The starting design is an antibody Fv modelled against a glyoxalase-like domain protein from Actinomycetes.

Target sequence: MALKLTMIYQPVADLDRAVTFYRDTLGWDEAWRMGDTTAAFKIPDSEIEVMLDIPTDDPHGQSGFYEVADVDAYFAEKKDSVDFVVQPMDLPPIRYAAFKDPDGNVFRIYHSTDEAPEG

Starting design: VH: QVQLVQSGAEVKKPGSSVKVSCKASGGTDVAVIYSWVRQAPGQGLEYLGEVDTVTDRTNYNKKFKGRVTITADKSTSTAYMELSSLRSEDTAVYYCARTDYIIFITSDPFAYWGQGTMVTVSS VL: DVVMTQSPLSLPVTLGQPASISCRSSQSLVVGFNFSGLNWFQQRPGQSPRRLIYKVSYRSSGVPDRFSGSGSGTDFTLKISRVEAEDVGVYYCMQDLQRPYTFGQGTKLEIK

Folding the sequences together gives this model.
């Protein structure tokens, strides 16, 4: 099952300071925000975004965010050979898990669970 | 299961202040946002502002022109809303509501509501 | 401020029939991961509001599956597939994307 890099997750201590750097120093375009804890910037000449976030209950640090077809299927396939530091869980609008390589580098994986109820 | 219990009804004179409390119980020490919403008799819902316990930031609806102060005491899981320079049009039921953070700003927005506190402003 | 406009403001419905409430925002509500910050609340007579639907289409725990939400961008709909007597009350949409957060005017659902 293939992993598609879609975002780079970058934990920050101070969101305003981080936004000032990406917007004003790098000159990148802000893509979206949520609350006072998260902002995303478009990486120039790429479809990938940088997601800046003040972490709450996530100790795993910087990583890529990879879209997969099915997080539960990926977990079932890999669980006996890969160290999953976060087992599959619901984080509407996504299903989410995370694992480490042998050197402790984190991979965050997800798939969208958005539902479009019949209109 | 989180429950939000607010302080009791208040009768106030114009020009005074009121401070309403909202105590969370049955919950955990999670990152949360406490928001305040009011409803005048026969009217709709109106957002006053909030305090974010992760960032310690507050956000206030500018309509209230700096009359609203919202705080939280994390050690007692209690949020407070103070409205100053009261006017008769501030007569309303005041609700607290709570948003729980999960991960990556994924949140459970306004999932829990208090029972409401009637504030009556009359001369 | 983002203006939330509900229609209809008054909704008399026959028991067992469907009901539909529209909510329109003055600005797009789309955020990351392609969801929108659009929520629906029910306020029964004499009670506090309770959340029915969040992020457009996700039902809160304990909300019957006869309630559903849909929409995207600026146009959102709450549907009740078969209205029951307990559904009487006022329904509000709310956006929680841009401060100050704003509610629609409310839709009063009544059994006719």

All structures and binding outcomes here are computer predictions, not measurements. Binder residues carry the label VH or VL, and unlabelled residues belong to the target. Numbering runs sequentially along each chain, without an antibody numbering scheme.

CDR-H3 lies across the target's strands. VH F104 sits among Y9, D58, F65, L91, Y96 and R108, VH I105 rests on W32, M34 and T38, and VH I102, VH I103 and VH T106 gather around L91. From CDR-L1, VL F33 reaches a hydrophobic patch that includes M7, M51 and F65, while VL K55 and VL Y58 in CDR-L2 cover the loop around P92. The acidic D36 takes a hydrogen bond from VH N59 and forms a salt bridge with VL R99. Each mutant is made from, and compared with, the best design so far, called the template.

What does VH F104H do in the middle of CDR-H3?

Result: The mutant is predicted to bind better and becomes the template. The phenylalanine lies in a partly aromatic, partly charged pocket, whereas the histidine settles against T37, D53 and I54 and hydrogen-bonds to D53 through both side chain and backbone. VH I103 leaves L91 and takes over the packing on Y9 and F65. The benefit probably comes from giving an aspartate a polar partner while a neighbour keeps the aromatic surface covered.

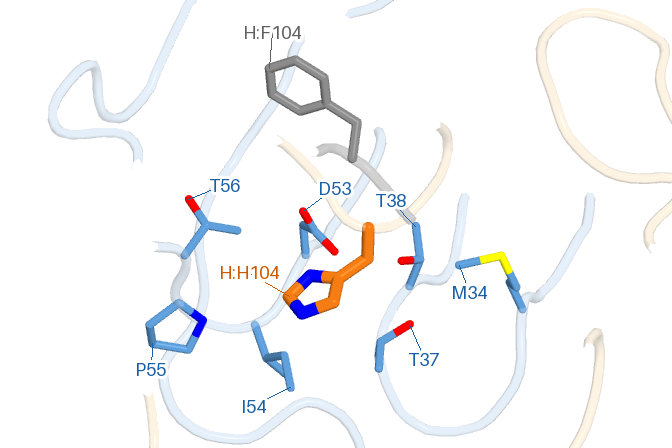
VH F104H, with the old side chain in gray, the new one in orange and target residues including T37, D53 and I54 in blue. Here and below, any dashes link polar atoms that lie close in one sampled model; some don't hold up in repeat predictions, and the text doesn't count them.

How does the charge reversal VH R57E fare in CDR-H2?

Result: It brings a large predicted loss and is not kept. In the template the arginine only grazes I54, and the glutamate finds no stable partner. Nearby, VH N59 loses its hydrogen bond to D36, and VH V54 and VH T55 come away from T56 and P55. A negative charge may be repelled by the acidic surface around D36, unsettling the whole loop.

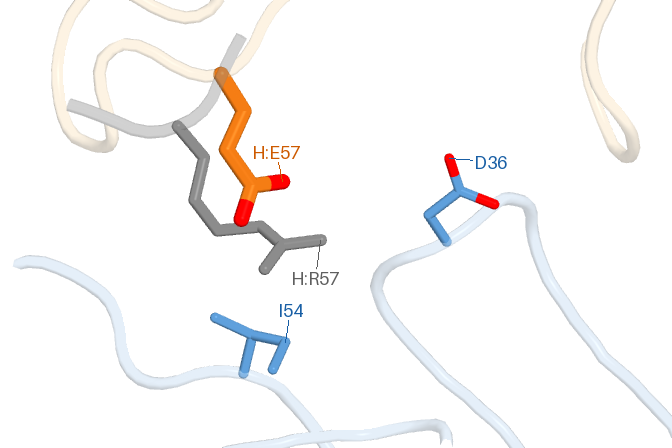
VH R57E, shown with target residues D36 and I54.

What about the charge reversal VL K55E in CDR-L2?

Result: Predicted binding is about the same, and the template stays. The lysine lies against P92 and donates a hydrogen bond to its backbone. Glutamate cannot donate that bond, but it rests on both P92 and P93, and elsewhere VL Q98 gains a hydrogen bond to the backbone of G35. Packing against these prolines seems to depend little on charge.

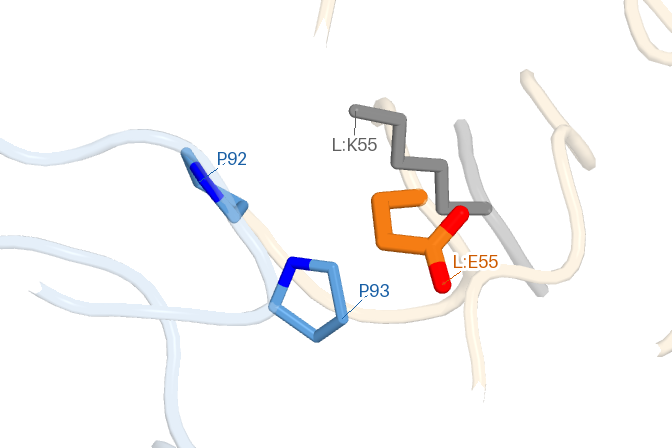
VL K55E beside target residues P92 and P93.

What happens when VH I105A shortens a CDR-H3 side chain?

Result: Predicted binding is much weaker, so the isoleucine remains. It spans W32, M34 and M51, while alanine reaches only W32. VH I103 and VL F33 pick up M51, but other contacts fall away, including that of VH T106 with L91. A methyl group is probably too small to cover this tryptophan and methionine surface.

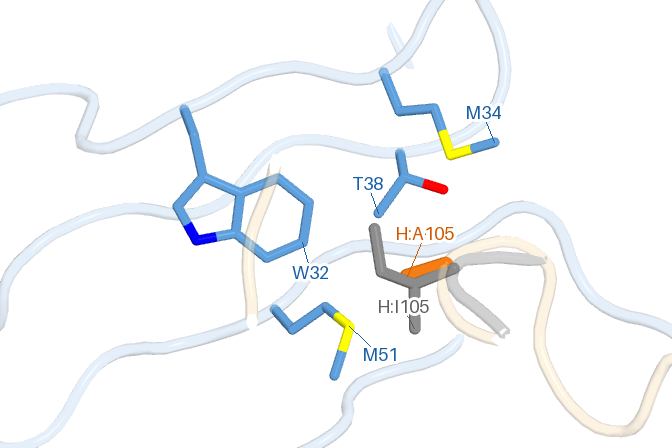
VH I105A with target residues W32, M34, T38 and M51.

What is the effect of removing a hydroxyl with VL Y58F?

Result: The mutation is predicted to be tolerated, with no clear change, and is not carried forward. The tyrosine lies on P92, P93 and the stretch from E115 to P117, and hydrogen-bonds to T113. Phenylalanine gives up the hydrogen bonding but stays on both prolines and touches T113 and D114. The ring appears to matter more than its hydroxyl.

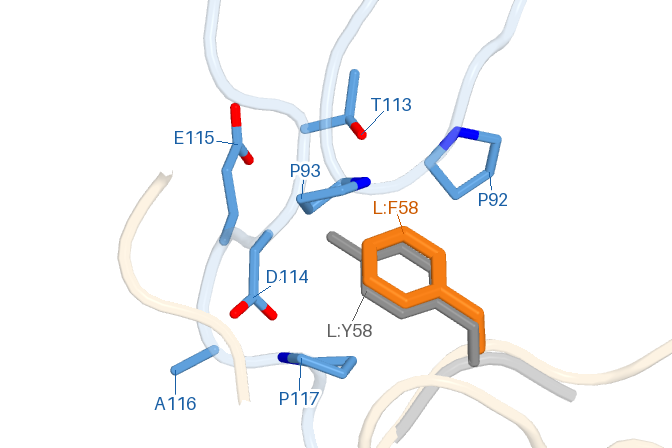
VL Y58F with target residues P92, P93 and T113 through P117.

How does CDR-H3 respond to VH T106F?

Result: The predicted effect is positive, and this mutant is the new template. The threonine touches L91 and I94; phenylalanine keeps both and extends to F65 and P93. In exchange, VL F33 leaves F65, VL V31 leaves W32, and VL K55 loses its hydrogen bond to P92. Fuller coverage of this nonpolar patch by an aromatic ring plausibly outweighs those costs.

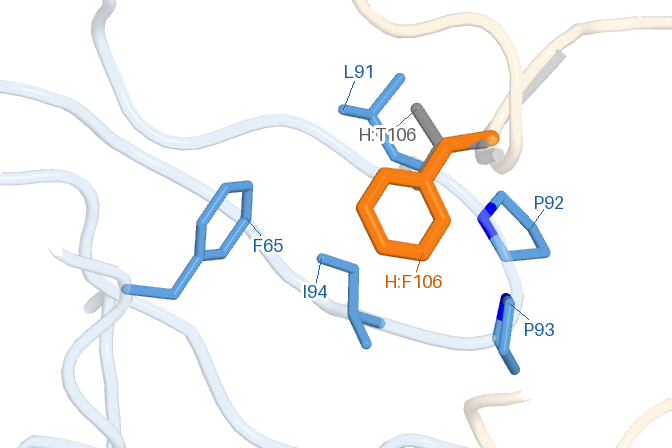
VH T106F among target residues F65, L91, P93 and I94.

Does VL N34G in CDR-L1 make a difference?

Result: The predicted effect is neutral, and the template is unchanged. The asparagine only brushes D114, and glycine makes no lasting contact. This side chain seems to contribute little at the edge of the interface.

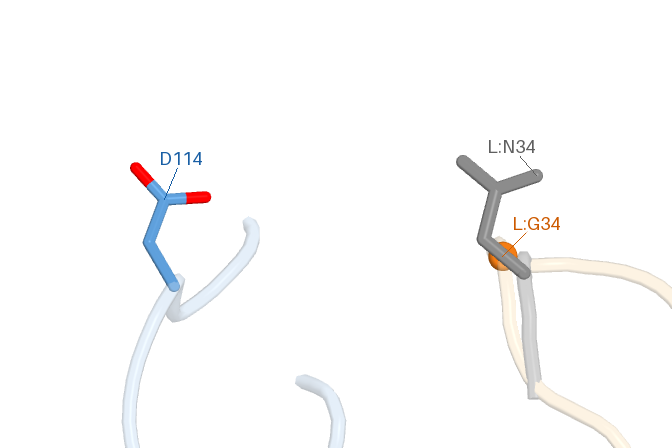
VL N34G near target residue D114.

What does VH I105A do with phenylalanine now next to it?

Result: The mutant is predicted to bind worse and is set aside. The isoleucine's packing on W32 and M34 gives way to glancing contacts with M34, T38 and M51, and VH H104 loses its hydrogen bond to D53. The neighbouring ring, which covers a different patch, apparently cannot replace the missing bulk.

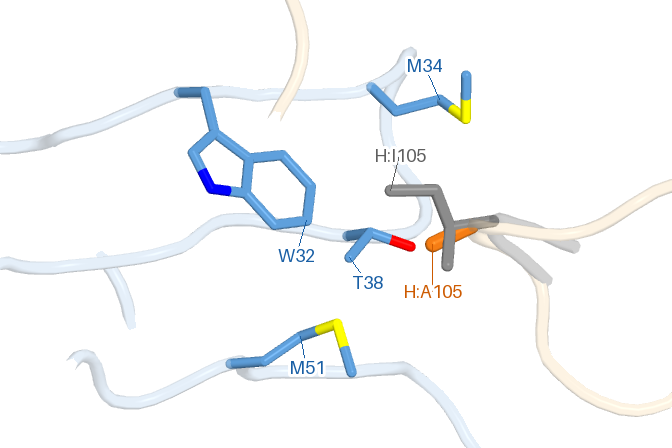
VH I105A, drawn with target residues W32, M34, T38 and M51.

What follows from VH I103V, which removes a single carbon?

Result: There is a predicted loss, and the template keeps isoleucine. That side chain lies against F65 and Y96, whereas valine contacts Y9 instead. Other contacts return, including VL F33 with F65, without making up the difference. Valine may be too short to fill the space between these aromatic residues.

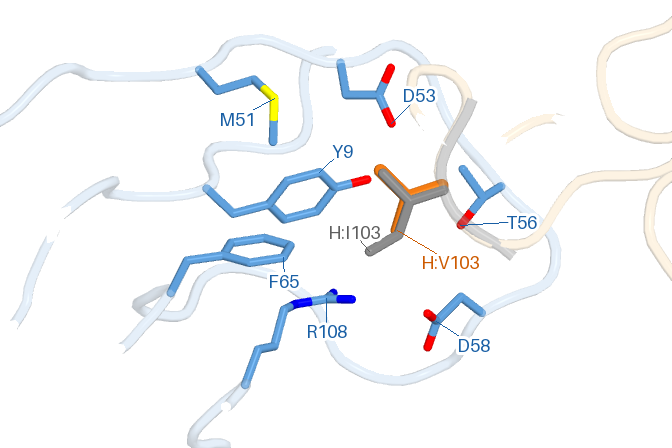
VH I103V with target residues including Y9, M51 and F65.

How does CDR-L1 take the added ring of VL G32F?

Result: The mutation is predicted to be very damaging and is dropped. The glycine scarcely meets W32, while phenylalanine packs against it, and VL V31 loses M34. These contacts alone do not explain so large an effect. The loop may need a backbone shape or a close approach that glycine allows.

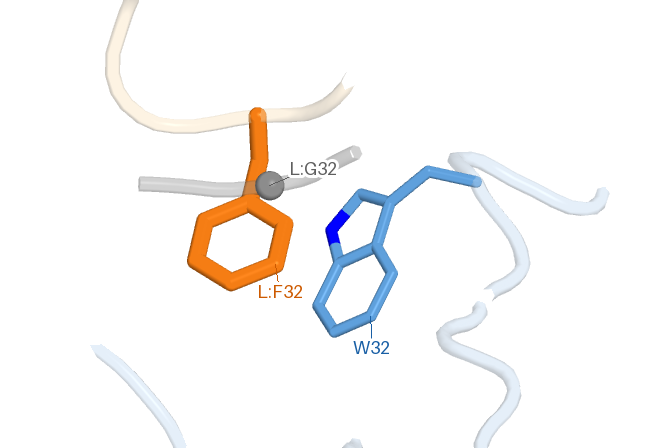
VL G32F beside target residue W32.

What happens with a small polar side chain, as in VH I103S?

Result: The predicted effect is strongly negative, and the template stands. The isoleucine rests on F65 and Y96, but the serine mutant cannot be placed reliably on the target, so its contacts are unknown. Taken with valine, it suggests that the position needs a sizeable hydrophobic side chain.

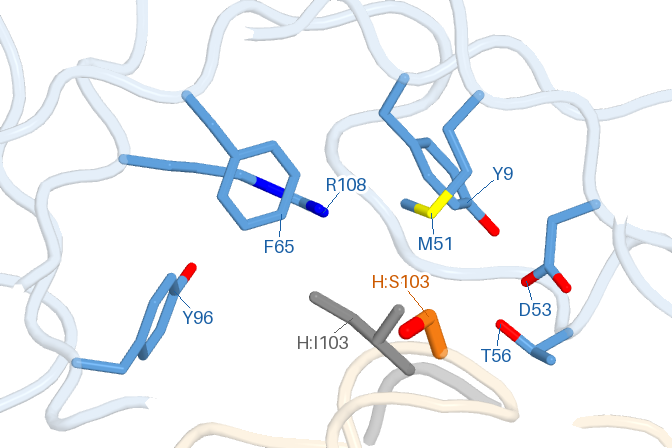
VH I103S with target residues including Y9, F65 and Y96.

And what about VH I103L, which moves the branch point?

Result: Predicted binding is essentially level, so isoleucine is retained. Leucine keeps F65 and trades Y96 for Y9 and D58, while VL F33 regains F65. Across the substitutions at this position, size and hydrophobicity appear to count for more than exact shape.

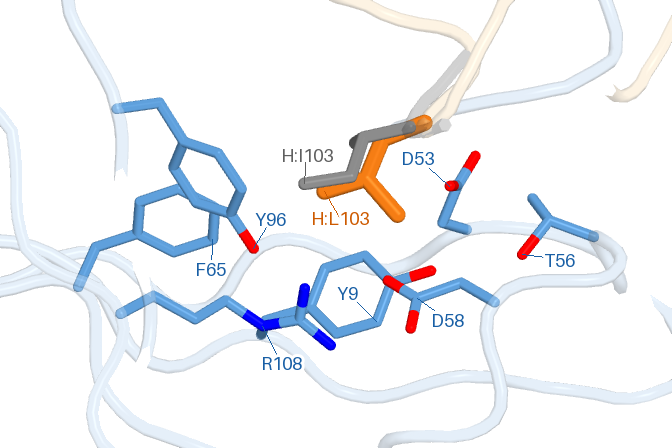
VH I103L among target residues including Y9, D58, F65 and Y96.

What does VL R99L do in CDR-L3?

Result: It gives a predicted gain and joins the template. The arginine forms a salt bridge with D36, while leucine lies against both G35 and D36. VL V31 shifts from M34 to W32, and VL F33 returns to F65. Surface salt bridges often yield little once the cost of shedding water is paid, so snug packing on this loop may be worth more.

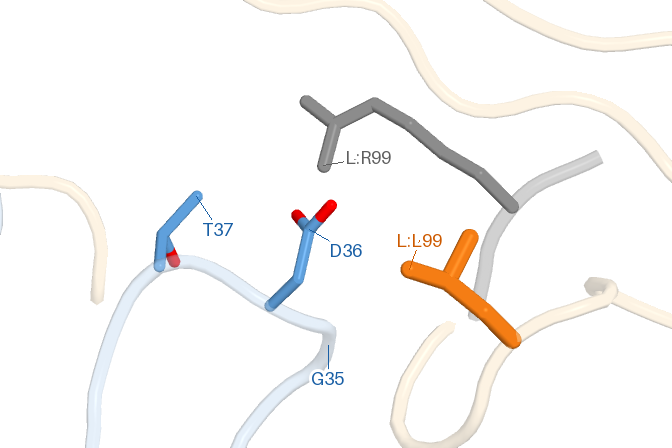
VL R99L with target residues G35, D36 and T37.

How does VL G32V compare with the template?

Result: Predicted binding is weaker, and the glycine stays. Valine turns a faint contact with W32 into packing, but VL F33 next door loses F65. Both valine and phenylalanine add contact here without benefit, which suggests that a bulky side chain disturbs how CDR-L1 sits.

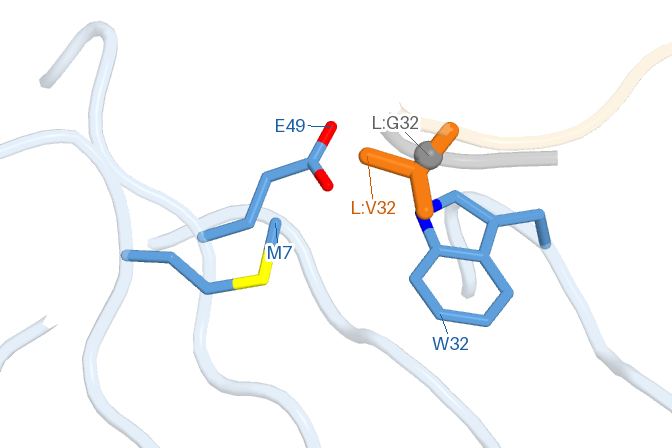
VL G32V with target residues M7, W32 and E49.

What does VL Y58F do on the present template?

Result: There is no clear predicted gain or loss, and tyrosine is kept. The hydrogen bonds to T113 disappear, while the ring holds on to P92 and P93 and adds E115. As before, packing on the prolines seems to be the useful part.

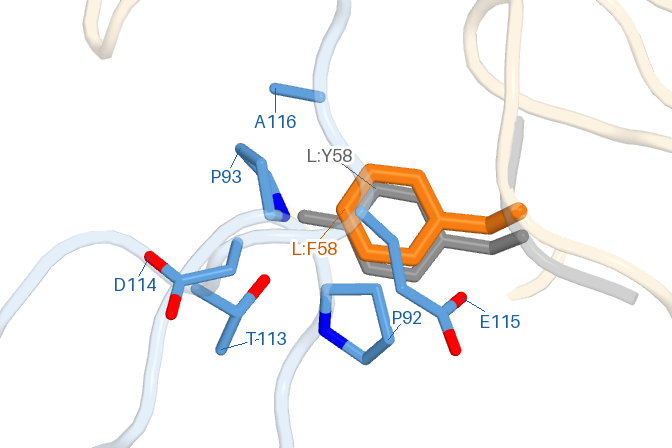
VL Y58F with target residues including P92, P93, T113 and E115.

Which design ranks highest overall?

It carries VH F104H, VH T106F and VL R99L. It is predicted to bind far better than the starting design, and its interface is modelled with confidence.

Final design: VH: QVQLVQSGAEVKKPGSSVKVSCKASGGTDVAVIYSWVRQAPGQGLEYLGEVDTVTDRTNYNKKFKGRVTITADKSTSTAYMELSSLRSEDTAVYYCARTDYIIHIFSDPFAYWGQGTMVTVSS VL: DVVMTQSPLSLPVTLGQPASISCRSSQSLVVGFNFSGLNWFQQRPGQSPRRLIYKVSYRSSGVPDRFSGSGSGTDFTLKISRVEAEDVGVYYCMQDLQLPYTFGQGTKLEIK

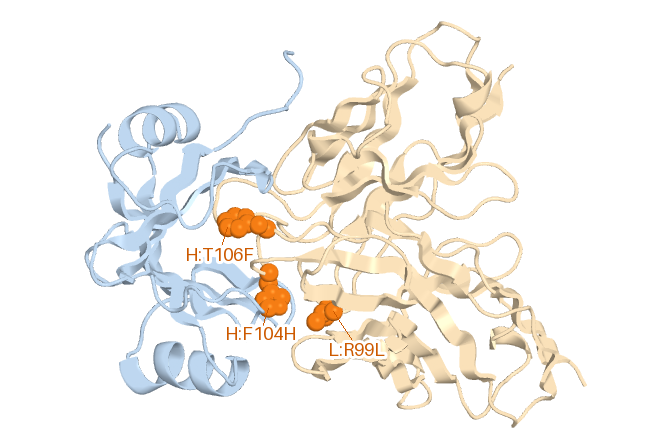
The whole final complex, with the target in pale blue, the binder in pale orange and the side chains that differ from the start as orange spheres.

What does this target want from a binder?

The predictions favor a largely hydrophobic CDR-H3 across the target's strands, with a polar anchor. That means isoleucine or leucine at VH 103, a histidine at VH 104 to hydrogen-bond with D53, a bulky aliphatic side chain at VH 105 over W32, M34 and M51, and an aromatic ring at VH 106 against F65, L91, P93 and I94. Around D36 they favor leucine at VL 99 for packing, while VH R57 and VH N59 supply a salt bridge and a hydrogen bond in the final design. VL F33 covers the patch around M7 and F65, with glycine preferred beside it at VL 32. Either tyrosine or phenylalanine serves at VL 58 over the prolines, and VL 34 and VL 55 tolerate the changes tried.

The predictions argue against shrinking VH 103 or VH 105, placing a negative charge at VH 57, and adding bulk at VL 32, even when that bulk makes a new contact.